Client: The target is a type 11 methyltransferase from Paenibacillus, possibly just one domain of it: MAGSDVPEWEANLKQMMSEIDRLLRPGGTVILFETMGTGHTAPQPPPFLLEYYNQLERQYEFGHRWIRTDYTFRSPQEAEELTRFFFGDALADEVRQKGLPIVPECAGVWWKRKSKESGEVHPA

The starting binder is a nanobody, numbered sequentially along its chain: EVQLVESGGGLVQAGGSLRLSCAASGFTFSNNNMYWYRQAPGKEREWVAAINSGGSTLYADSVKGRFTISRDNSKNTVYLQMNSLKPEDTAVYYCNVFIYTPGRGIRSYWGQGTQVTVSS

In silico complex, binder last:
Amino acid sequence: MAGSDVPEWEANLKQMMSEIDRLLRPGGTVILFETMGTGHTAPQPPPFLLEYYNQLERQYEFGHRWIRTDYTFRSPQEAEELTRFFFGDALADEVRQKGLPIVPECAGVWWKRKSKESGEVHPA
Amino acid sequence: EVQLVESGGGLVQAGGSLRLSCAASGFTFSNNNMYWYRQAPGKEREWVAAINSGGSTLYADSVKGRFTISRDNSKNTVYLQMNSLKPEDTAVYYCNVFIYTPGRGIRSYWGQGTQVTVSS
Repeated sequence: MAGSDVPEWEANLKQMMSEIDRLLRPGGTVILFETMGTGHTAPQPPPFLLEYYNQLERQYEFGHRWIRTDYTFRSPQEAEELTRFFFGDALADEVRQKGLPIVPECAGVWWKRKSKESGEVHPA
Repeated sequence: EVQLVESGGGLVQAGGSLRLSCAASGFTFSNNNMYWYRQAPGKEREWVAAINSGGSTLYADSVKGRFTISRDNSKNTVYLQMNSLKPEDTAVYYCNVFIYTPGRGIRSYWGQGTQVTVSS
């Protein structure tokens, strides 16, 4: 089946940014949260999300930082079971070896403030 | 448009069985985890079972050994086989999917539900 060369996510992003700009008051802030790597204590973002994150920062001029948002489970057995279900065997095997009820997670935070007057550059 | 339509609910005596179906459309069914939830009168909605894209399953403790979740990717349908039903299983049962789209985040979609009533 022939498909479009333009990724659907790119069109969705453009539409979302247009709606945010329409709805956000001058001087308002938008904040986005996305994963930057499950099972890691420092960012290792999934490769298929790298271009999306690049567009947020470069094209749409979002600021960016990351924080730890580790998953906590009732037991190491639960941590392994749910990690296997949601994140696959490789990470679940690491969870089993560590024997901890905690799975590291890095979350990215992207933010952007709309200027107080349309079209005006607002340094600081 | 994401749509989930449950069917197969009804009235059954304790110890009986029912098979629920959920027909899905508007997303790539085979790439997504599918979930069953239920809500009894006056209670919060609670998770019942999950099946991932590869067919692996998880169950709430209250239904393990009695309920079986399955999927048929060729029919875009997820099932819940409910055996050894108890009055405590009486609830509206909901099909659910979480869909992540870059630029839109994670969105949760629900069917309208199907009533299961288990008489003592």

Consultant: Every structure and binding outcome here is a computed prediction, and none has been measured.

Client: The binder's Leu58, in CDR2, packs against the target's Glu81, Leu82 and Phe85. Is L58T predicted to improve on the starting sequence?

Consultant: No, it is a large step backward, with no reliable binding pose. Threonine is shorter and more polar, so it probably cannot cover that helical patch.

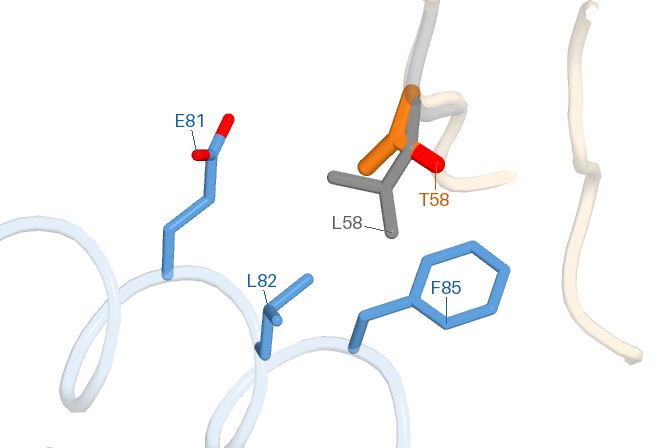
L58T laid onto the parent's pose near Glu81, Leu82 and Phe85, with the old side chain gray, the new one orange and target residues blue. Only one of the repeated predictions is pictured each time, with dashes for its possible hydrogen bonds; some don't hold up in repeat predictions, and the text doesn't count them.

Client: Asn33, in CDR1, grazes the target's Phe85 and Phe86. Does predicted binding get worse or better with N33Y?

Consultant: Much worse, and the model finds no convincing pose. The tyrosine ring may be too bulky here.

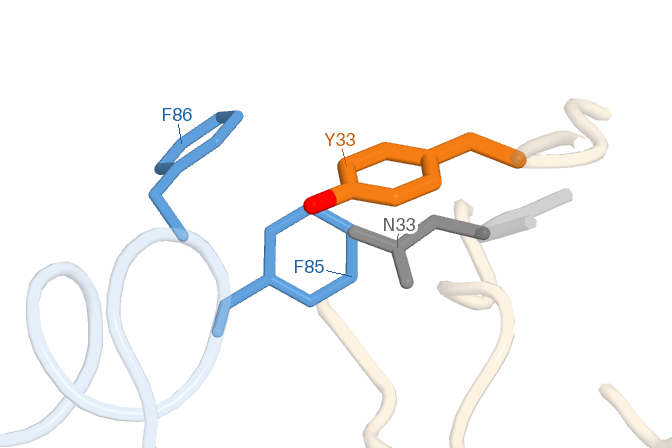
N33Y beside the target's Phe85 and Phe86.

Client: Tyr35, also in CDR1, just brushes the target's Phe86. Is the nanobody expected to be a worse binder after Y35S?

Consultant: No, about the same. Serine makes no lasting contact, and the binder's Pro102 stops packing on the target's Trp9. The ring seems dispensable, but the parent sequence stays.

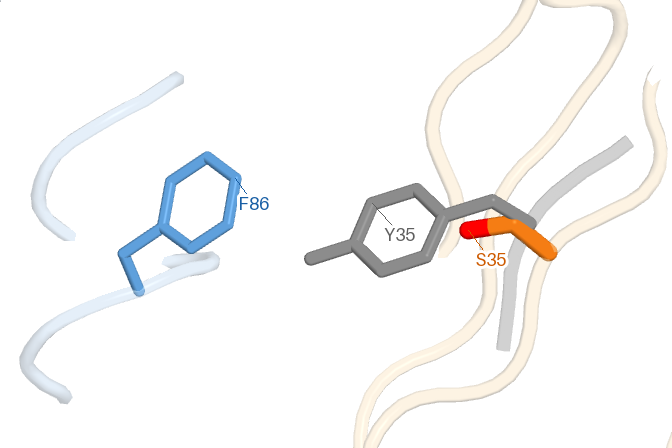
Y35S near the target's Phe86.

Client: L58A changes the leucine lying on the target's Glu81, Leu82 and Phe85. Is this variant predicted to bind less well than the parent sequence?

Consultant: Yes, far less well, with no dependable pose. Alanine adds no polar group, which suggests that losing leucine's nonpolar bulk is damaging in itself.

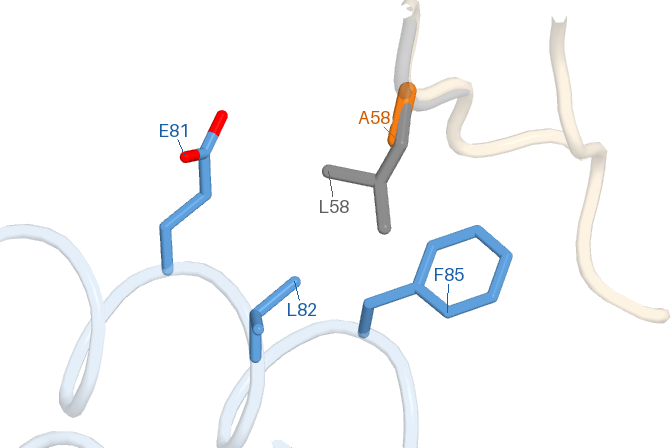
L58A laid onto the parent's pose near the target's Glu81, Leu82 and Phe85.

Client: Ser56, in CDR2, has only a glancing contact with the target's Phe85. Is S56R a predicted improvement?

Consultant: Yes, an improvement. Arginine forms a salt bridge with the target's Asp89 and packs against its Arg84. Those gains apparently outweigh having two positive charges close together. S56R joins the parent sequence.

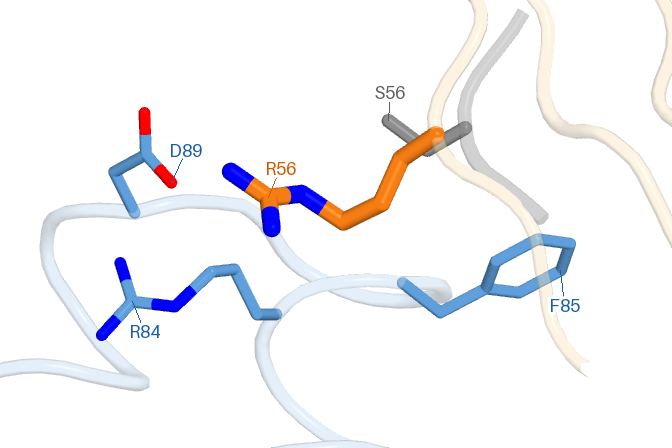
S56R with the target's Arg84, Phe85 and Asp89.

Client: Tyr100, in CDR3, hydrogen-bonds to the target's Glu34 and packs against both it and Leu49. Does modelled binding get worse or better with Y100H?

Consultant: Worse, most likely. Histidine keeps the hydrogen bond but loses the packing, so the larger tyrosine ring seems to matter too.

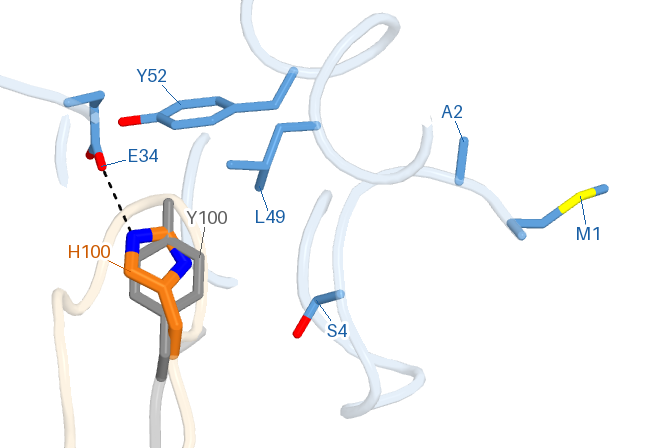
Y100H with target residues including Glu34, Leu49 and Tyr52.

Client: Ile51, in CDR2, only skims the target's Phe85. Does I51F make a worse binder in the predictions?

Consultant: Yes, a worse one. Phenylalanine touches Phe85 just as lightly, so the contacts do not explain the decline.

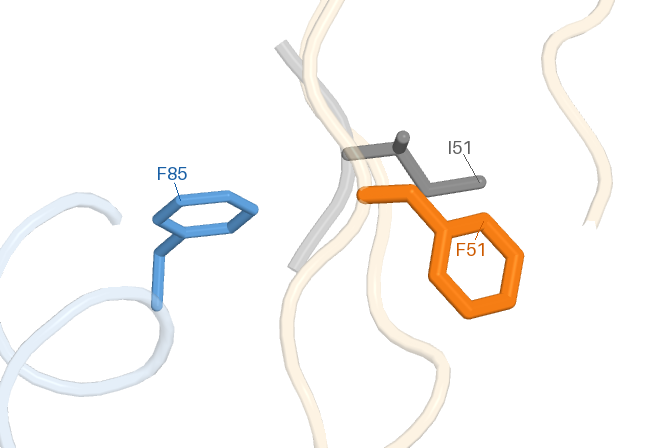
I51F near the target's Phe85.

Client: Pro102, in CDR3, rests on the target's Trp9, Leu49 and Tyr52. Is the P102L variant expected to bind less well?

Consultant: No, better. Leucine meets the same residues, although the binder's Tyr100 loses its packing on Leu49. A flexible, branched side chain may fit this hydrophobic patch more snugly than proline's ring. P102L is carried forward.

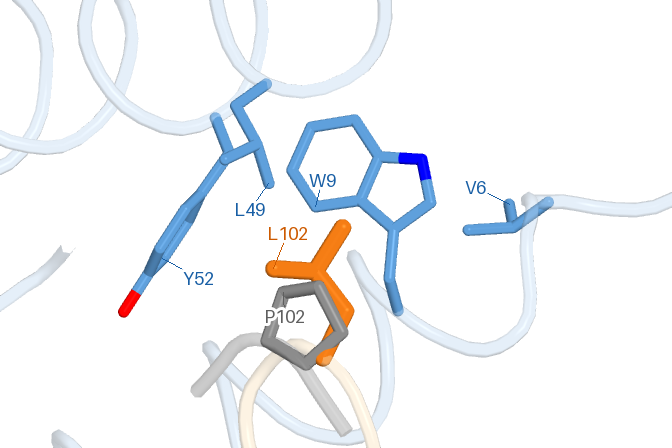
P102L among the target's Val6, Trp9, Leu49 and Tyr52.

Client: Arg104, in CDR3, packs against the target's Asn12. Is R104W predicted to improve on the parent sequence?

Consultant: No, they are roughly equal. Tryptophan hydrogen-bonds to Asn12 and lies against the target's Asn12, Gln15 and Met16. The broader contact brings no clear gain, so the parent keeps arginine.

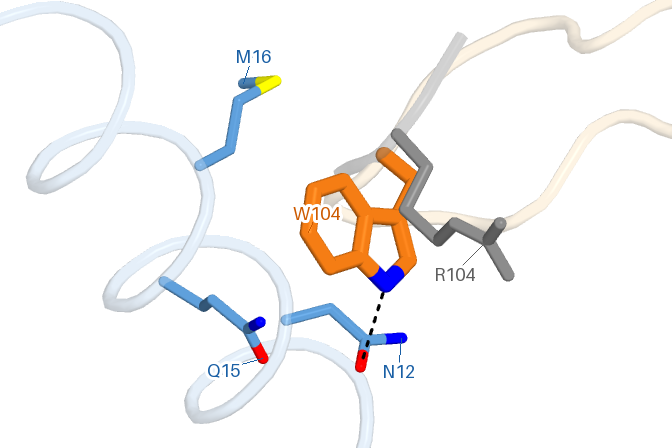
R104W alongside the target's Asn12, Gln15 and Met16.

Client: I51V changes the isoleucine that skims the target's Phe85. Does predicted binding get worse or better?

Consultant: Most likely neither, and isoleucine stays. Valine keeps the same faint contact. Given the phenylalanine result, this position may accept a compact branched residue more readily than a bulky ring.

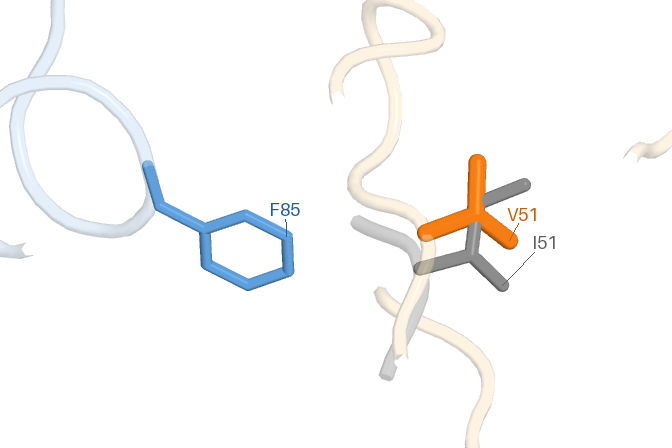
I51V near the target's Phe85.

Client: Ser53, in CDR2, has no consistent contact with the target. Is the nanobody a worse binder after S53T, as modelled?

Consultant: No, about the same. Threonine does not engage the target either, and the binder's Asn33 loses its packing on the target's Phe85 at no evident cost. The mutation is not kept.

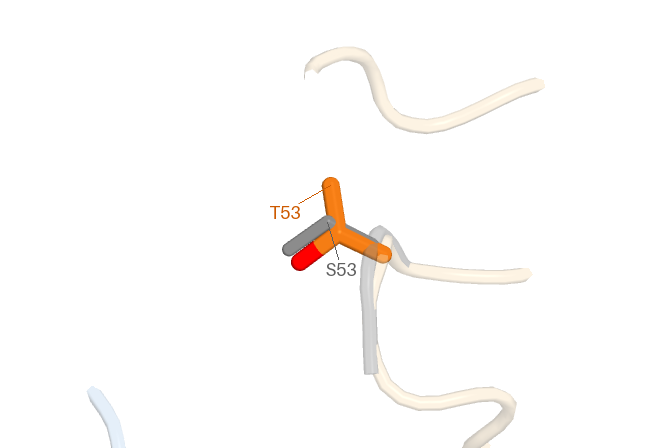
S53T, with no target residue close enough to be drawn.

Client: The parent now carries Arg56 and Leu102, and its Leu58 still covers the target's Glu81, Leu82 and Phe85. Is L58T predicted to bind less well in this background?

Consultant: Yes, less well. Threonine holds on to Phe85 alone, while the binder's Arg56 gains packing on that ring and Asn33 loses it. A pose survives this time, perhaps supported by the adopted mutations, but threonine still seems too short.

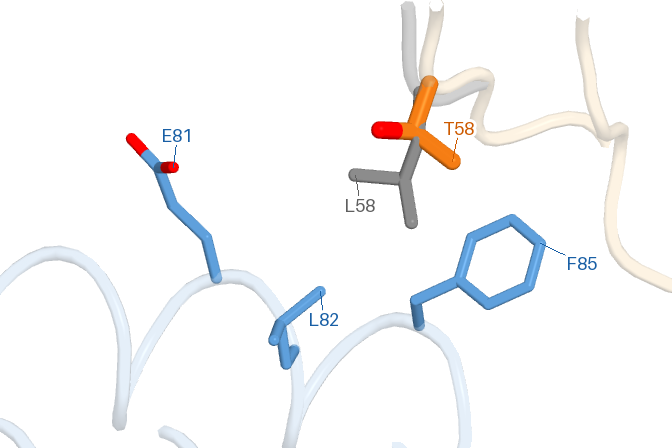
L58T with the target's Glu81, Leu82 and Phe85.

Client: Leu102 sits against the target's Trp9, Leu49 and Tyr52. Is L102F an expected improvement?

Consultant: No, a step backward. Phenylalanine keeps Trp9 and Leu49 but loses Tyr52. Shape appears to count as well as hydrophobicity, and a flat ring may fit poorly.

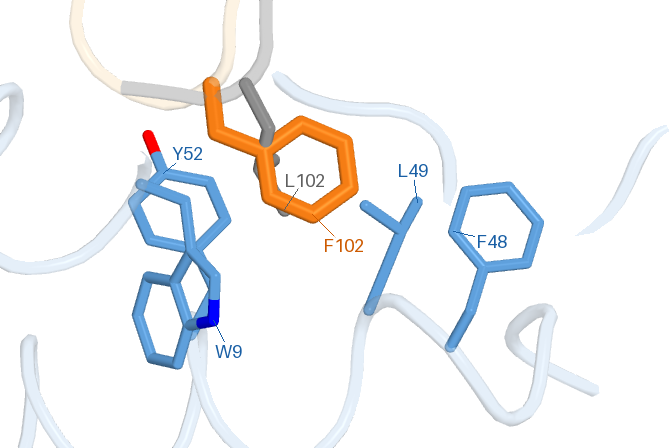
L102F among the target's Trp9, Phe48, Leu49 and Tyr52.

Client: In CDR3, Gly103 lightly touches the target's Trp9, Asn12, Leu13 and Met16, Arg104 packs on Asn12, and Ile106 makes no lasting contact. Does predicted binding get worse or better with G103P, R104W and I106L together?

Consultant: Better, most likely, and all three enter the parent sequence. Pro103 packs against the target's Asn12, Leu13, Met16 and Tyr52, and Trp104 against Asn12 and Met16. Leu106 has no stable contact, while the binder's Tyr100 regains packing on the target's Glu34.

Proline may fill space and stiffen the loop, but no single mutation can take the credit. R104W alone made little difference, and the others are not tried separately.

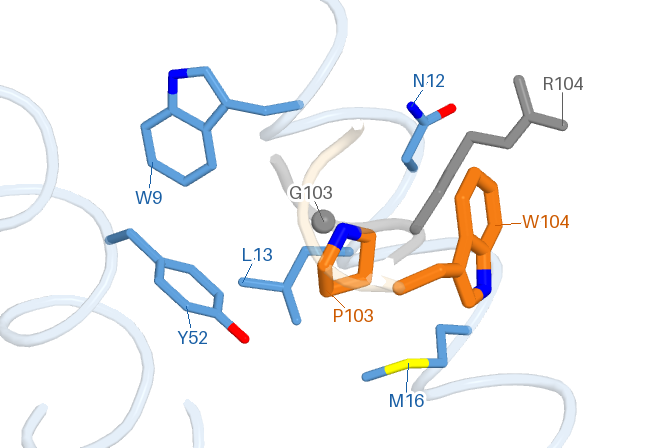
G103P and R104W with the target's Trp9, Asn12, Leu13, Met16 and Tyr52.

Client: With Leu58 still against the target's Glu81, Leu82 and Phe85, does L58N make a worse binder in the model?

Consultant: Yes, a worse one. Asparagine hydrogen-bonds to Glu81 but packs only on Phe85. It is close to leucine in size, so the result suggests that a polar bond cannot replace the nonpolar coverage.

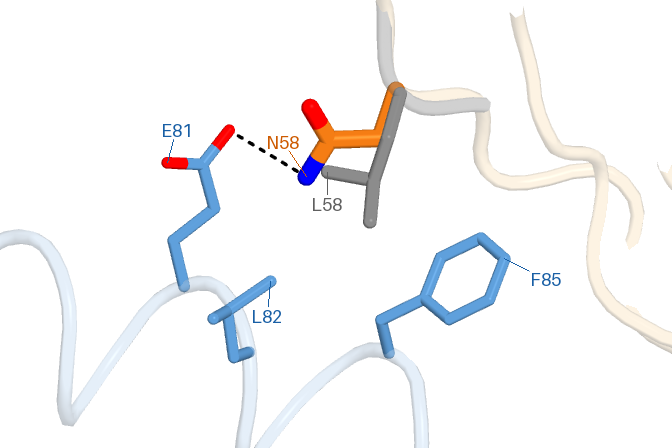
L58N beside the target's Glu81, Leu82 and Phe85.

Client: Leu102 packs on the target's Trp9, Leu49 and Tyr52, and its backbone now hydrogen-bonds to Asn12. Is the L102N variant predicted to bind less well?

Consultant: Yes, far less well. Asparagine merely grazes Asn12, and the binder's Tyr100 loses its packing on the target's Glu34. A polar amide probably cannot settle into the hydrophobic patch, which may also disturb the rest of the loop.

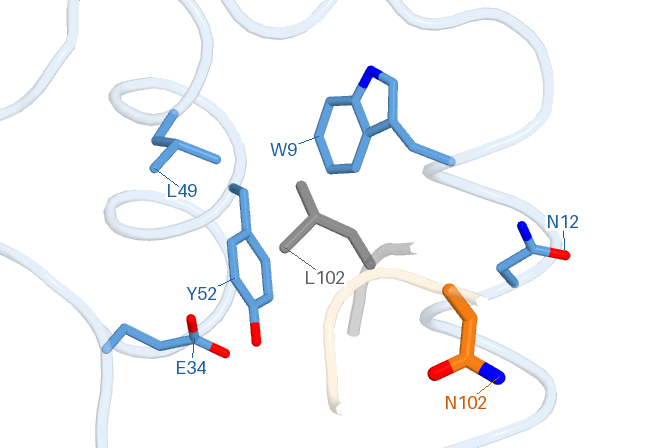
L102N with the target's Trp9, Asn12, Glu34, Leu49 and Tyr52.

Client: Which design is best overall?

Consultant: The one carrying S56R, P102L, G103P, R104W and I106L. It is predicted to bind far better than the starting nanobody, though confidence in its interface is only moderate. Its sequence is: EVQLVESGGGLVQAGGSLRLSCAASGFTFSNNNMYWYRQAPGKEREWVAAINSGGRTLYADSVKGRFTISRDNSKNTVYLQMNSLKPEDTAVYYCNVFIYTLPWGLRSYWGQGTQVTVSS

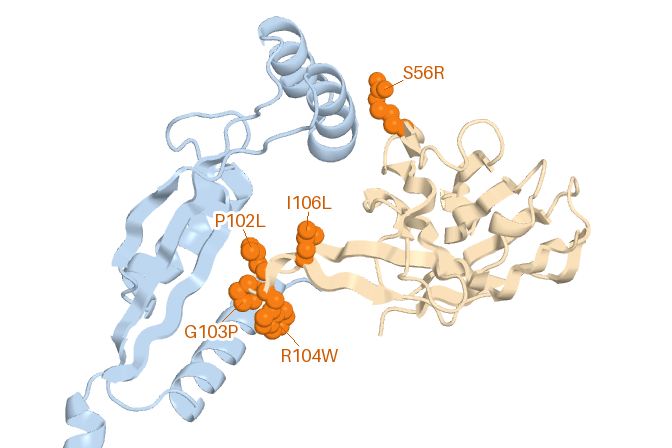
The whole final complex, with the target pale blue, the binder pale orange and the side chains that differ from the start as orange spheres.

Client: What does this target want from a binder?

Consultant: The predictions favor close packing on two largely hydrophobic patches, supported by polar contacts. One centers on the target's Phe85, which the binder surrounds with Asn33, Ala50, Asn52 and Leu58, with Asn52 also hydrogen-bonding to its backbone. Position 58 does best with leucine, and position 56 benefits from an arginine that reaches the target's Asp89.

The other patch takes CDR3. The predictions favor leucine at 102 against the target's Trp9, Leu49 and Tyr52, and tyrosine at 100, which bonds to the target's Glu34 and in the final design packs on it and Phe48. Pro103 and Trp104 extend the contact along the target helix bearing Asn12 and Met16, though their benefit appears only in a combined change with Leu106.

The predictions argue against short or polar residues at 58, asparagine or phenylalanine at 102, histidine at 100, and the aromatic rings tried at 33 and 51. Serine at 35, valine at 51 and threonine at 53 are tolerated but bring no predicted gain.